The nanobody covered a patch of strands and loops on a bacterial phospholipid-binding protein of the PBP family. That surface included the target's N-terminus, an exposed strand and the loops beside it. No binding measurements went into this account, and every structure and outcome was computed.

Target sequence: MSLTLLSGVFRHDHHIPAKYTCDGEDTSPPLEWAGIPRGTRSLALVCDDPDAPGGTFHHWAVWDLPPETTFLEEGFSSPGAPGRFPEGTNDFGRPAYGGPCPPGGHGTHHYRFRLLALDVDHLDLPADATVTQVEEAAGGHVLAETELVGHYEREG

Starting nanobody: QVKLEESGGGLVQAGGSLRLSCAASGRSLSNYFVGWFRQTPGKERELVAAILRRSGSTHYADSVKGRFTISRDNAKSTVYLQMNSLKPEDTAVYYCAADGGGYFEDYWGPGTQVTVSS

The predicted pose of the binder on its target:
Amino acid sequence: MSLTLLSGVFRHDHHIPAKYTCDGEDTSPPLEWAGIPRGTRSLALVCDDPDAPGGTFHHWAVWDLPPETTFLEEGFSSPGAPGRFPEGTNDFGRPAYGGPCPPGGHGTHHYRFRLLALDVDHLDLPADATVTQVEEAAGGHVLAETELVGHYEREG
Amino acid sequence: QVKLEESGGGLVQAGGSLRLSCAASGRSLSNYFVGWFRQTPGKERELVAAILRRSGSTHYADSVKGRFTISRDNAKSTVYLQMNSLKPEDTAVYYCAADGGGYFEDYWGPGTQVTVSS
Repeated sequence: MSLTLLSGVFRHDHHIPAKYTCDGEDTSPPLEWAGIPRGTRSLALVCDDPDAPGGTFHHWAVWDLPPETTFLEEGFSSPGAPGRFPEGTNDFGRPAYGGPCPPGGHGTHHYRFRLLALDVDHLDLPADATVTQVEEAAGGHVLAETELVGHYEREG
Repeated sequence: QVKLEESGGGLVQAGGSLRLSCAASGRSLSNYFVGWFRQTPGKERELVAAILRRSGSTHYADSVKGRFTISRDNAKSTVYLQMNSLKPEDTAVYYCAADGGGYFEDYWGPGTQVTVSS
């Protein structure tokens, strides 16, 4: 089975409900996956927006997920739940999920949730690693990658 | 520990319908990711439809959205794929798959051929 990433609250290439955005609770969406390949020793999950005016905007990174992990529950990224797994510093400046918040009137943005199955059990990263640093450290270790894309826009 | 077996494939004219069944033995699929995949010669298997393990939500490939429906009958330990308005491009071997989570255990049926003639 190919590595497959899905959400119970939005479908690939469809609208992300406001609950998971700056216009709502800004809560991380529930995510689940299947088809983790043999040889996987850890997983990383990243989210970015390539449509942002200043270039790709990084919303979330989680790394060092155990290879048996098959889901992240809604609100997995919470300020009150430290220490479960490392989270990267997003482009809002927080080590957490930051949801869609595109400029008003800028049209539809595409938010790419990407799951990386890695052949190492650990990425050697500082606690304040950025999403880009997580992606760079994972490079060369990726056994499989999949993506789930959500849409969001805000009125001007 | 889970054995999957597909049935219901065959030859059908474009615009027709088929219902695929995936019978599970050994264990209930109620806490599994279950999906239908299809494969044409020379291409990788693609996900057609799925029922998510945790949410129970259904997902569909864009190419089949609105035409195909996945469902589950837990009493019969069976997953279905209702395929309506079939097109020649739906011709493929269809595989049922299940993943119980967390242990690199995925189960596949042997596949069933669906052929859609114009």

Numbering runs sequentially along each chain, without an antibody scheme. All replacements were in the binder, and each step was compared with the working design, meaning the best one so far.

## Step 1: L52→F + D99→F

L52 in CDR2 rested on target L6 and E32. D99 in CDR3 lay against target M1 and A34 and hydrogen-bonded to the G35 backbone. Predicted binding was judged far worse than the starting design's, and no reliable pose emerged. The rings may have crowded the interface, and phenylalanine could not make the aspartate's hydrogen bond.

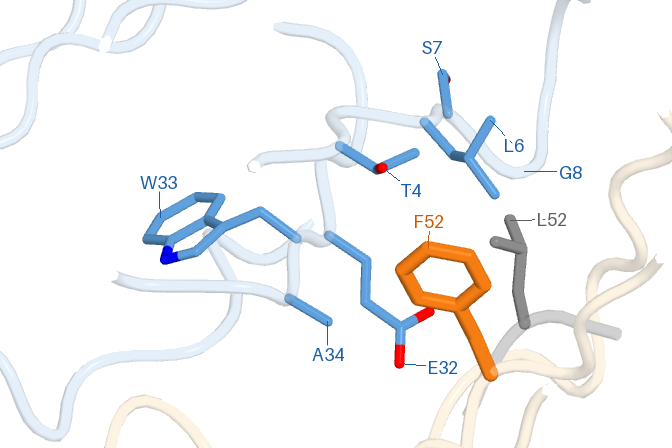
L52→F near target L6 and E32, with the old side chain gray, the new one orange and the target's residues blue. These views use one predicted model apiece and draw its polar contacts as dashes; the text counts only contacts that most of the models share.

## Step 2: F33→P + A98→L + G101→Y

F33 in CDR1 covered target M1 and A34, while CDR3's A98 and G101 only grazed target M1 and T70, respectively. Together, the replacements badly hurt predicted binding. The model could not place the binder with confidence, perhaps because an aromatic contact was removed while two small CDR3 residues grew.

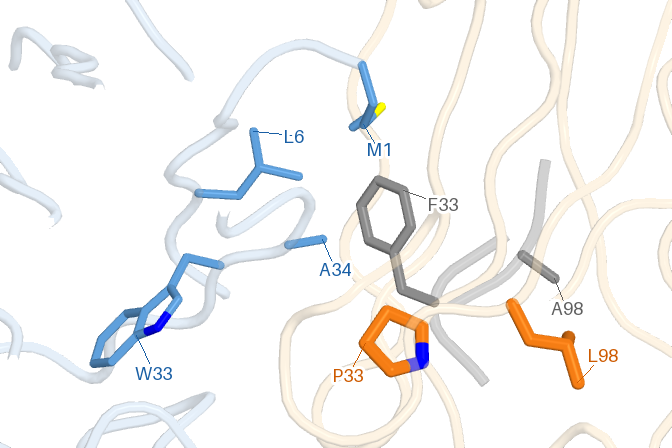
F33→P and A98→L near target M1, L6 and A34.

## Step 3: L52→R + G102→H + F104→M

L52 sat on target L6 and E32. In CDR3, G102 brushed target E68 and T70, and F104 leaned on target I36 and P67. Think of this set as a large predicted downgrade. It left no dependable pose to inspect, though a charged arginine seemed a poor neighbor for the nonpolar L6.

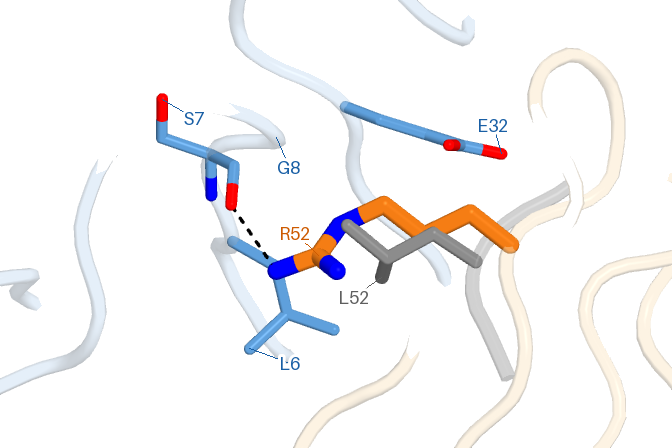
L52→R near target L6 and E32.

## Step 4: S57→G + H59→Q + D99→S

In CDR2, S57 skimmed target G8 and H59 touched target L6 and R11. D99 still met target M1, A34 and G35. Predicted binding was judged about equivalent, so the starting design stayed.

Q59 kept R11 and hydrogen-bonded to the target's S7 backbone, G57 had no stable contact, and S99 kept only M1. Hydrogen bonds from binder S55 and D106 also disappeared, so gains may have offset losses.

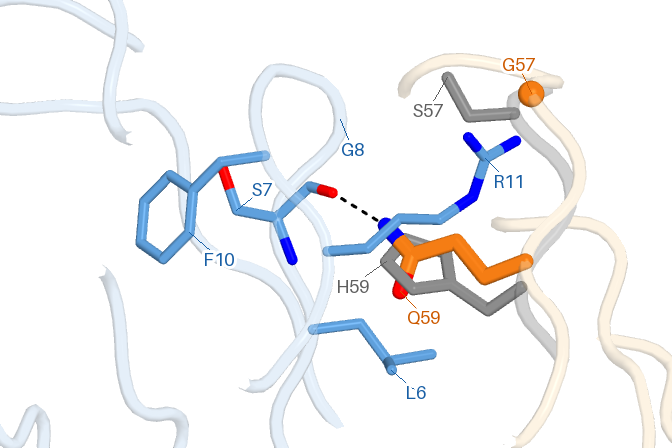
H59→Q and S57→G near target S7, G8 and R11.

## Step 5: D106→T

Let's talk about CDR3's D106, which touched target M1 and hydrogen-bonded to its backbone. Threonine improved predicted binding and entered the working design.

T106 still touched M1 but lacked the hydrogen bond, and binder H59 lost contact with target R11. Those contacts did not explain the gain. Possibly a neutral side chain was easier to bury beside methionine than a carboxylate.

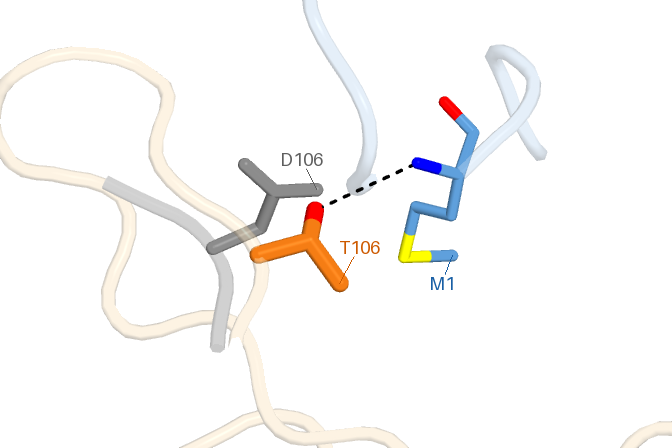
D106→T beside target M1.

## Step 6: S55→M + Y103→P + F104→D

S55 in CDR2 had hydrogen-bonded to target E32. In CDR3, Y103 just reached target R38, and F104 now only skimmed target I36, P37 and R38. Think of this trio as a large predicted upgrade, and all three were carried forward.

P103 settled against target I36, T40 and P67. D104 formed a salt bridge with R38 and a backbone-to-backbone hydrogen bond with I36. M55 had no consistent partner, while binder R53 added packing against target T70. A compact, rigid proline beside a complementary charge plausibly seated CDR3 better, although no replacement was tested alone.

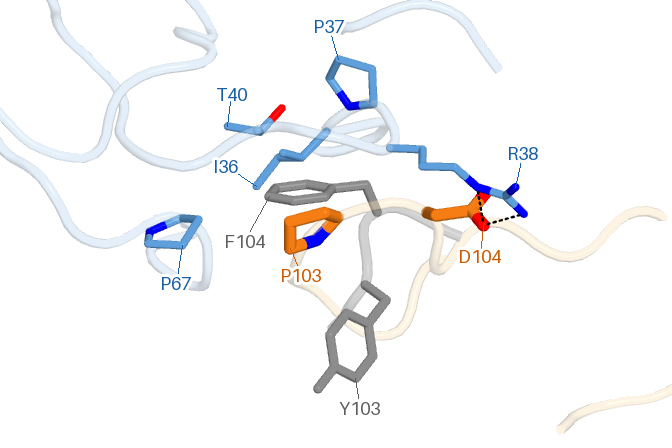
Y103→P and F104→D near target I36, R38, T40 and P67, with the old binder laid onto the new pose.

## Step 7: P103→Y + D104→Y

P103 nestled against target I36, T40 and P67, and D104 held target I36 and R38. Against the working design, this variant's computed binding was far worse.

Y103 kept only P67, and Y104 scarcely reached I36. Binder E105 took over the salt bridge with R38, which suggested that charge pairing could not make up for the lost packing and backbone hydrogen bond.

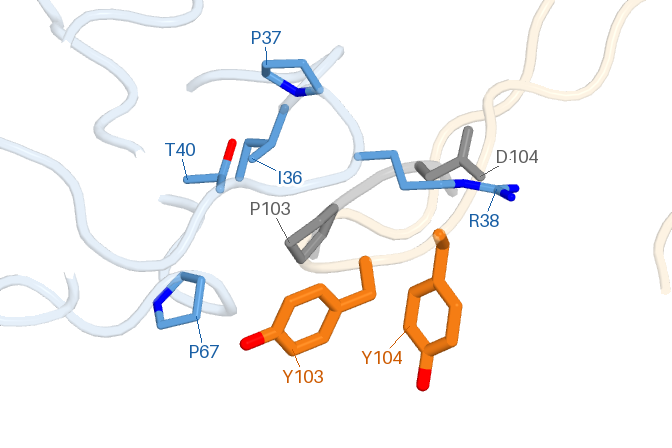
P103→Y and D104→Y near target I36, R38 and P67.

## Step 8: R54→S + G102→F

R54 in CDR2 lay on target F71, while G102 made glancing contact with target I36, P67, E68 and T70. The pair helped predicted binding and joined the working design.

S54 kept F71 and hydrogen-bonded to target E32 through both backbone and side chain. F102 rested against E68, and binder F33 gained target L6. The short serine probably fitted closer to the strand, but the credit could not be divided.

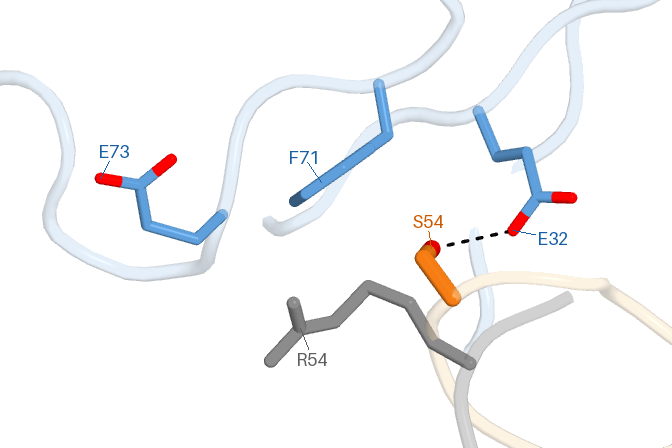
R54→S near target E32 and F71.

## Step 9: L29→I + L52→N + S54→R

L29 in CDR1 had no regular partner, L52 covered target L6 and E32, and S54 engaged target E32 and F71. Think of this combination as a predicted downgrade.

Neither I29 nor R54 held a stable contact. N52 hydrogen-bonded to E32 but left L6. Binder S57 and H59 also bonded to E32, while R53 lost its backbone bond there. CDR2 seemed to have shifted to a less favorable arrangement.

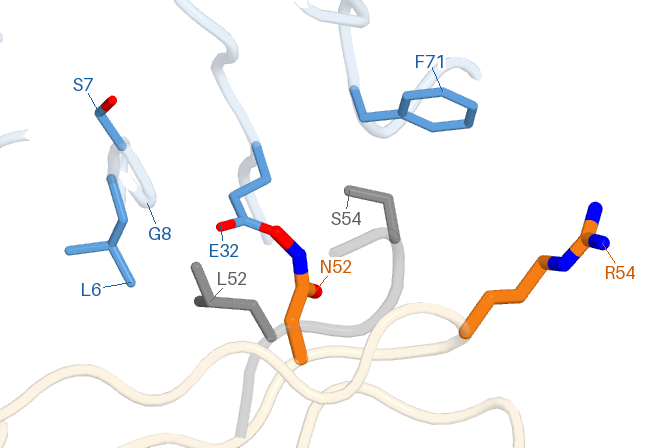
L52→N and S54→R near target L6, E32 and F71.

## Step 10: L52→N

Here the leucine spanning target L6 and E32 was replaced on its own. The variant's predicted binding was judged worse.

N52, S57 and H59 again hydrogen-bonded to E32, but the L6 contact at position 52 vanished. Binder R53 and S54 lost their backbone bonds to E32, and R53 its bond to target T70. Leucine's nonpolar packing probably helped hold the loop in register.

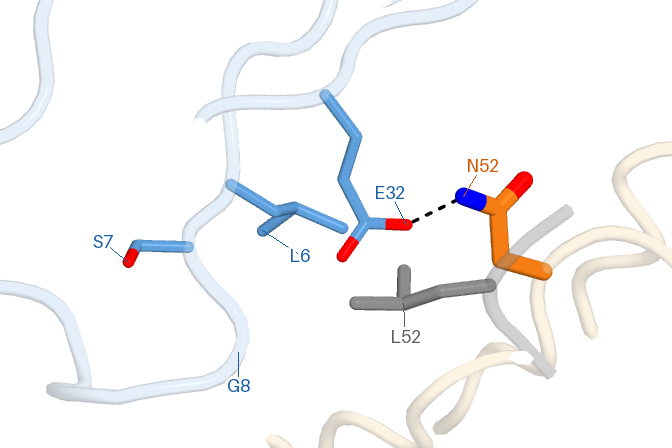
L52→N near target L6 and E32.

## Step 11: F33→W + R53→Y + T106→Y

F33 covered target M1, L6 and A34, and T106 touched M1. R53 in CDR2 bonded to target E32 through its backbone and also to target T70. The replacements sharply reduced predicted binding, leaving no trustworthy pose. Two larger side chains around M1 may have been more than that space could take.

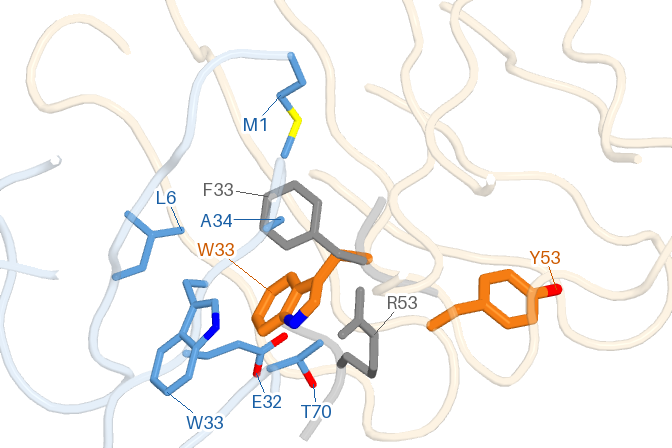
F33→W and R53→Y near target M1, E32 and T70, with the variant laid onto the earlier design's pose.

## Step 12: F102→Y + D104→E

F102 lay against target E68, and D104 paired with target R38 and the I36 backbone. Think of these conservative replacements as a downgrade in modelled binding.

Y102 still touched E68. E104 kept the backbone bond and touched R38 but made no salt bridge, and binder P103 lost target T40. Glutamate's extra methylene may have misplaced the charge, though tyrosine could have contributed too.

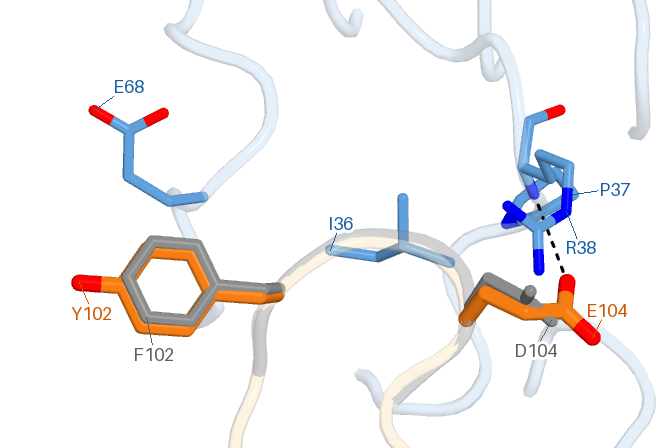
D104→E and F102→Y near target I36, R38 and E68.

## Step 13: F33→L + L52→F

F33 and L52 shared target L6, with F33 also on target M1 and A34 and L52 on target E32. Predicted binding came out far worse than the working design's, with no convincing pose. The swap preserved the overall hydrophobicity, so shape was the likelier problem.

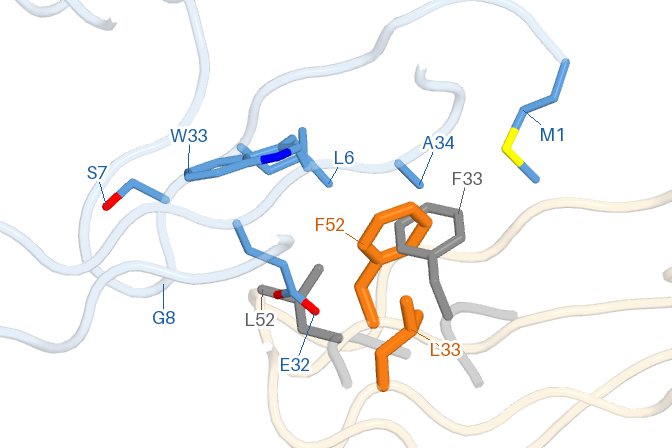
L52→F and F33→L near target M1, L6, E32 and A34.

## Step 14: R53→F + S54→P + P103→I

R53 and S54 both hydrogen-bonded to target E32, and P103 fitted against target I36, T40 and P67. This set greatly hurt predicted binding, and the binder's placement became uncertain. Proline has neither a backbone NH nor a hydroxyl, which could have disrupted position 54, but either other replacement might have mattered as much.

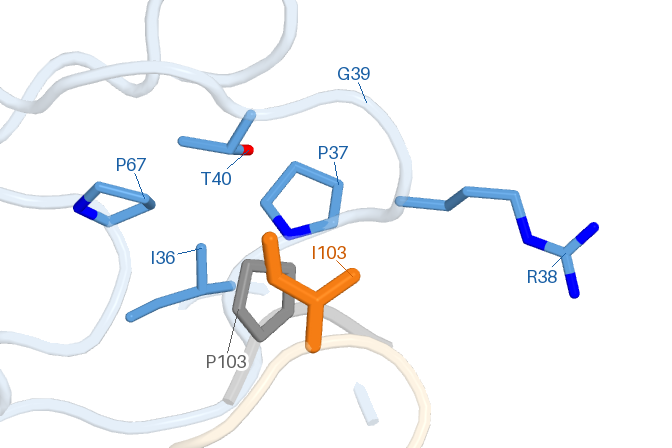
P103→I near target I36, T40 and P67.

## Step 15: S54→I + D99→Y

S54 met target E32 and F71, while D99 met target M1, A34 and the G35 backbone. Think of this pair as a steep drop in expected binding. No reliable pose remained. Both sites had traded a short hydrogen-bonding side chain for bulk, which may not have fitted.

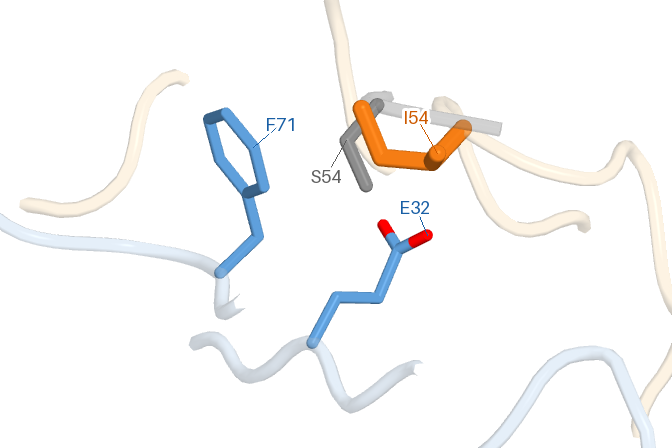
S54→I near target E32 and F71.

## Step 16: R53→Y

R53 touched target E32 and T70 and hydrogen-bonded to both. With this single replacement, computed binding was judged worse.

Y53 kept the backbone bond to E32 and rested on T70, but lost the T70 hydrogen bond and the packing against E32. Binder M55 also lost a contact it had picked up with target P30. Arginine's flexible, positive side chain probably suited this polar, acidic spot better.

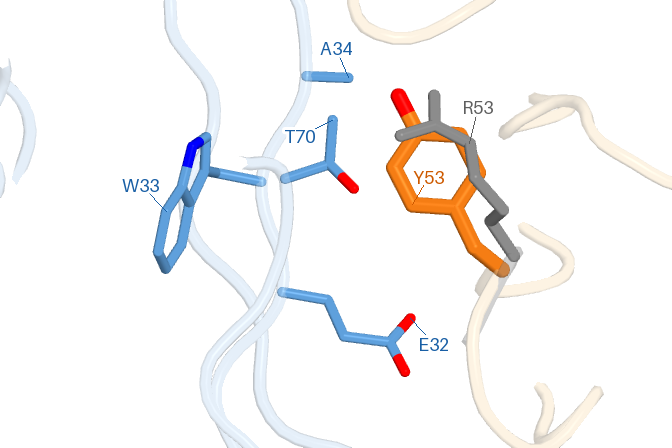
R53→Y near target E32 and T70.

## Step 17: F102→A + P103→R + T106→D

F102 touched target E68, P103 lay against target I36, T40 and P67, and T106 met target M1. The three replacements hurt predicted binding.

A102 moved onto I36 and P67, and D106 regained its hydrogen bond to M1. Salt bridges formed from R103 to E68 and from binder R53 to target E32. However, binder D104 lost its I36 backbone bond and its packing on target R38. The new charge pairs apparently did not compensate for reseating CDR3.

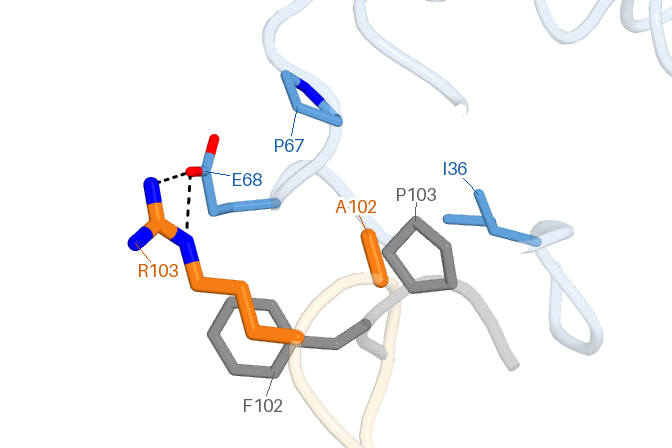
P103→R and F102→A near target I36, P67 and E68, with the old binder laid onto the new pose.

## Step 18: L52→N + D104→E

L52 rested on target L6 and E32, and D104 held target I36 and R38. Think of the pair as a predicted downgrade.

N52 again traded L6 for a hydrogen bond to E32, and E104 had no lasting contact. Binder F102 gained target I36 and P67, but binder L47, S54 and M55 lost target L6, F71 and P30, respectively. Both CDR2 and CDR3 seemed to have loosened.

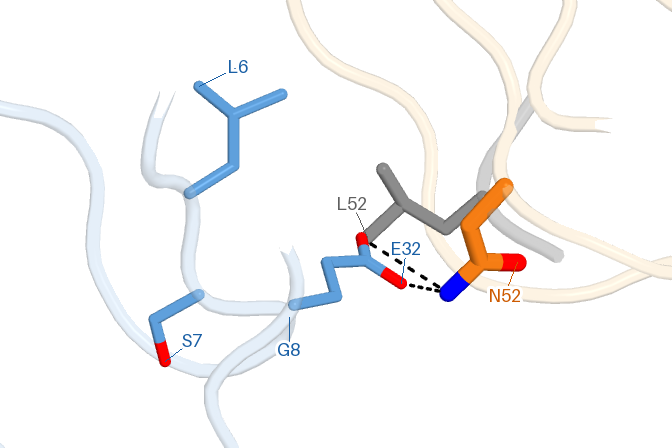
L52→N near target L6 and E32.

## The resulting design

The best design overall came from step 8 and carried R54→S + S55→M + G102→F + Y103→P + F104→D + D106→T. Its predicted binding was far better than the start's, and its interface was modelled with confidence.

Final nanobody: QVKLEESGGGLVQAGGSLRLSCAASGRSLSNYFVGWFRQTPGKERELVAAILRSMGSTHYADSVKGRFTISRDNAKSTVYLQMNSLKPEDTAVYYCAADGGFPDETYWGPGTQVTVSS

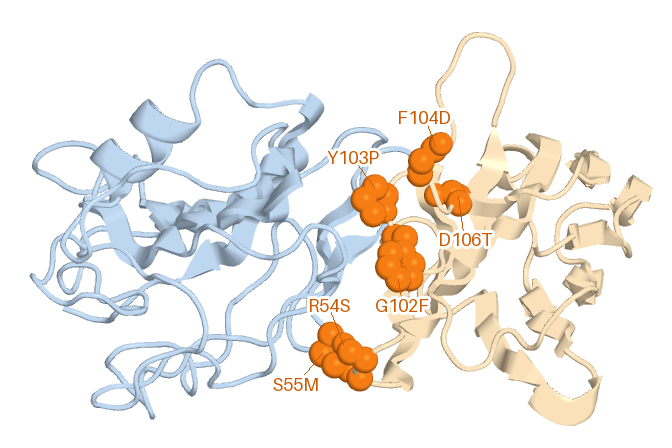
The whole final complex, with the target pale blue, the binder pale orange and the side chains that differ from the start as orange spheres.

## What this target wants

The predictions favored well-fitted nonpolar cover over target M1, L6 and A34, supplied chiefly by binder F33 and L52 with framework F37, L47 and W108. Beside M1, they preferred neutral threonine to aspartate at binder position 106. Along target E32 and T70, they favored the hydrogen bonds of binder R53 and a small, polar S54.

In CDR3, the favored combination put compact P103 against target I36, T40 and P67, and the short acid D104 against target R38 and the I36 backbone. Binder F102 covered target E68, and D99 bonded to the target's G35 backbone, though one variant without that bond held level.

The predictions disfavored asparagine at binder position 52 and tyrosine at 53, each tested alone. On evidence from combined replacements only, they also argued against bulk at 52 or 99, replacing F33 or P103, and lengthening D104. New hydrogen bonds and salt bridges did not pay off when they came at the expense of existing packing and backbone bonds.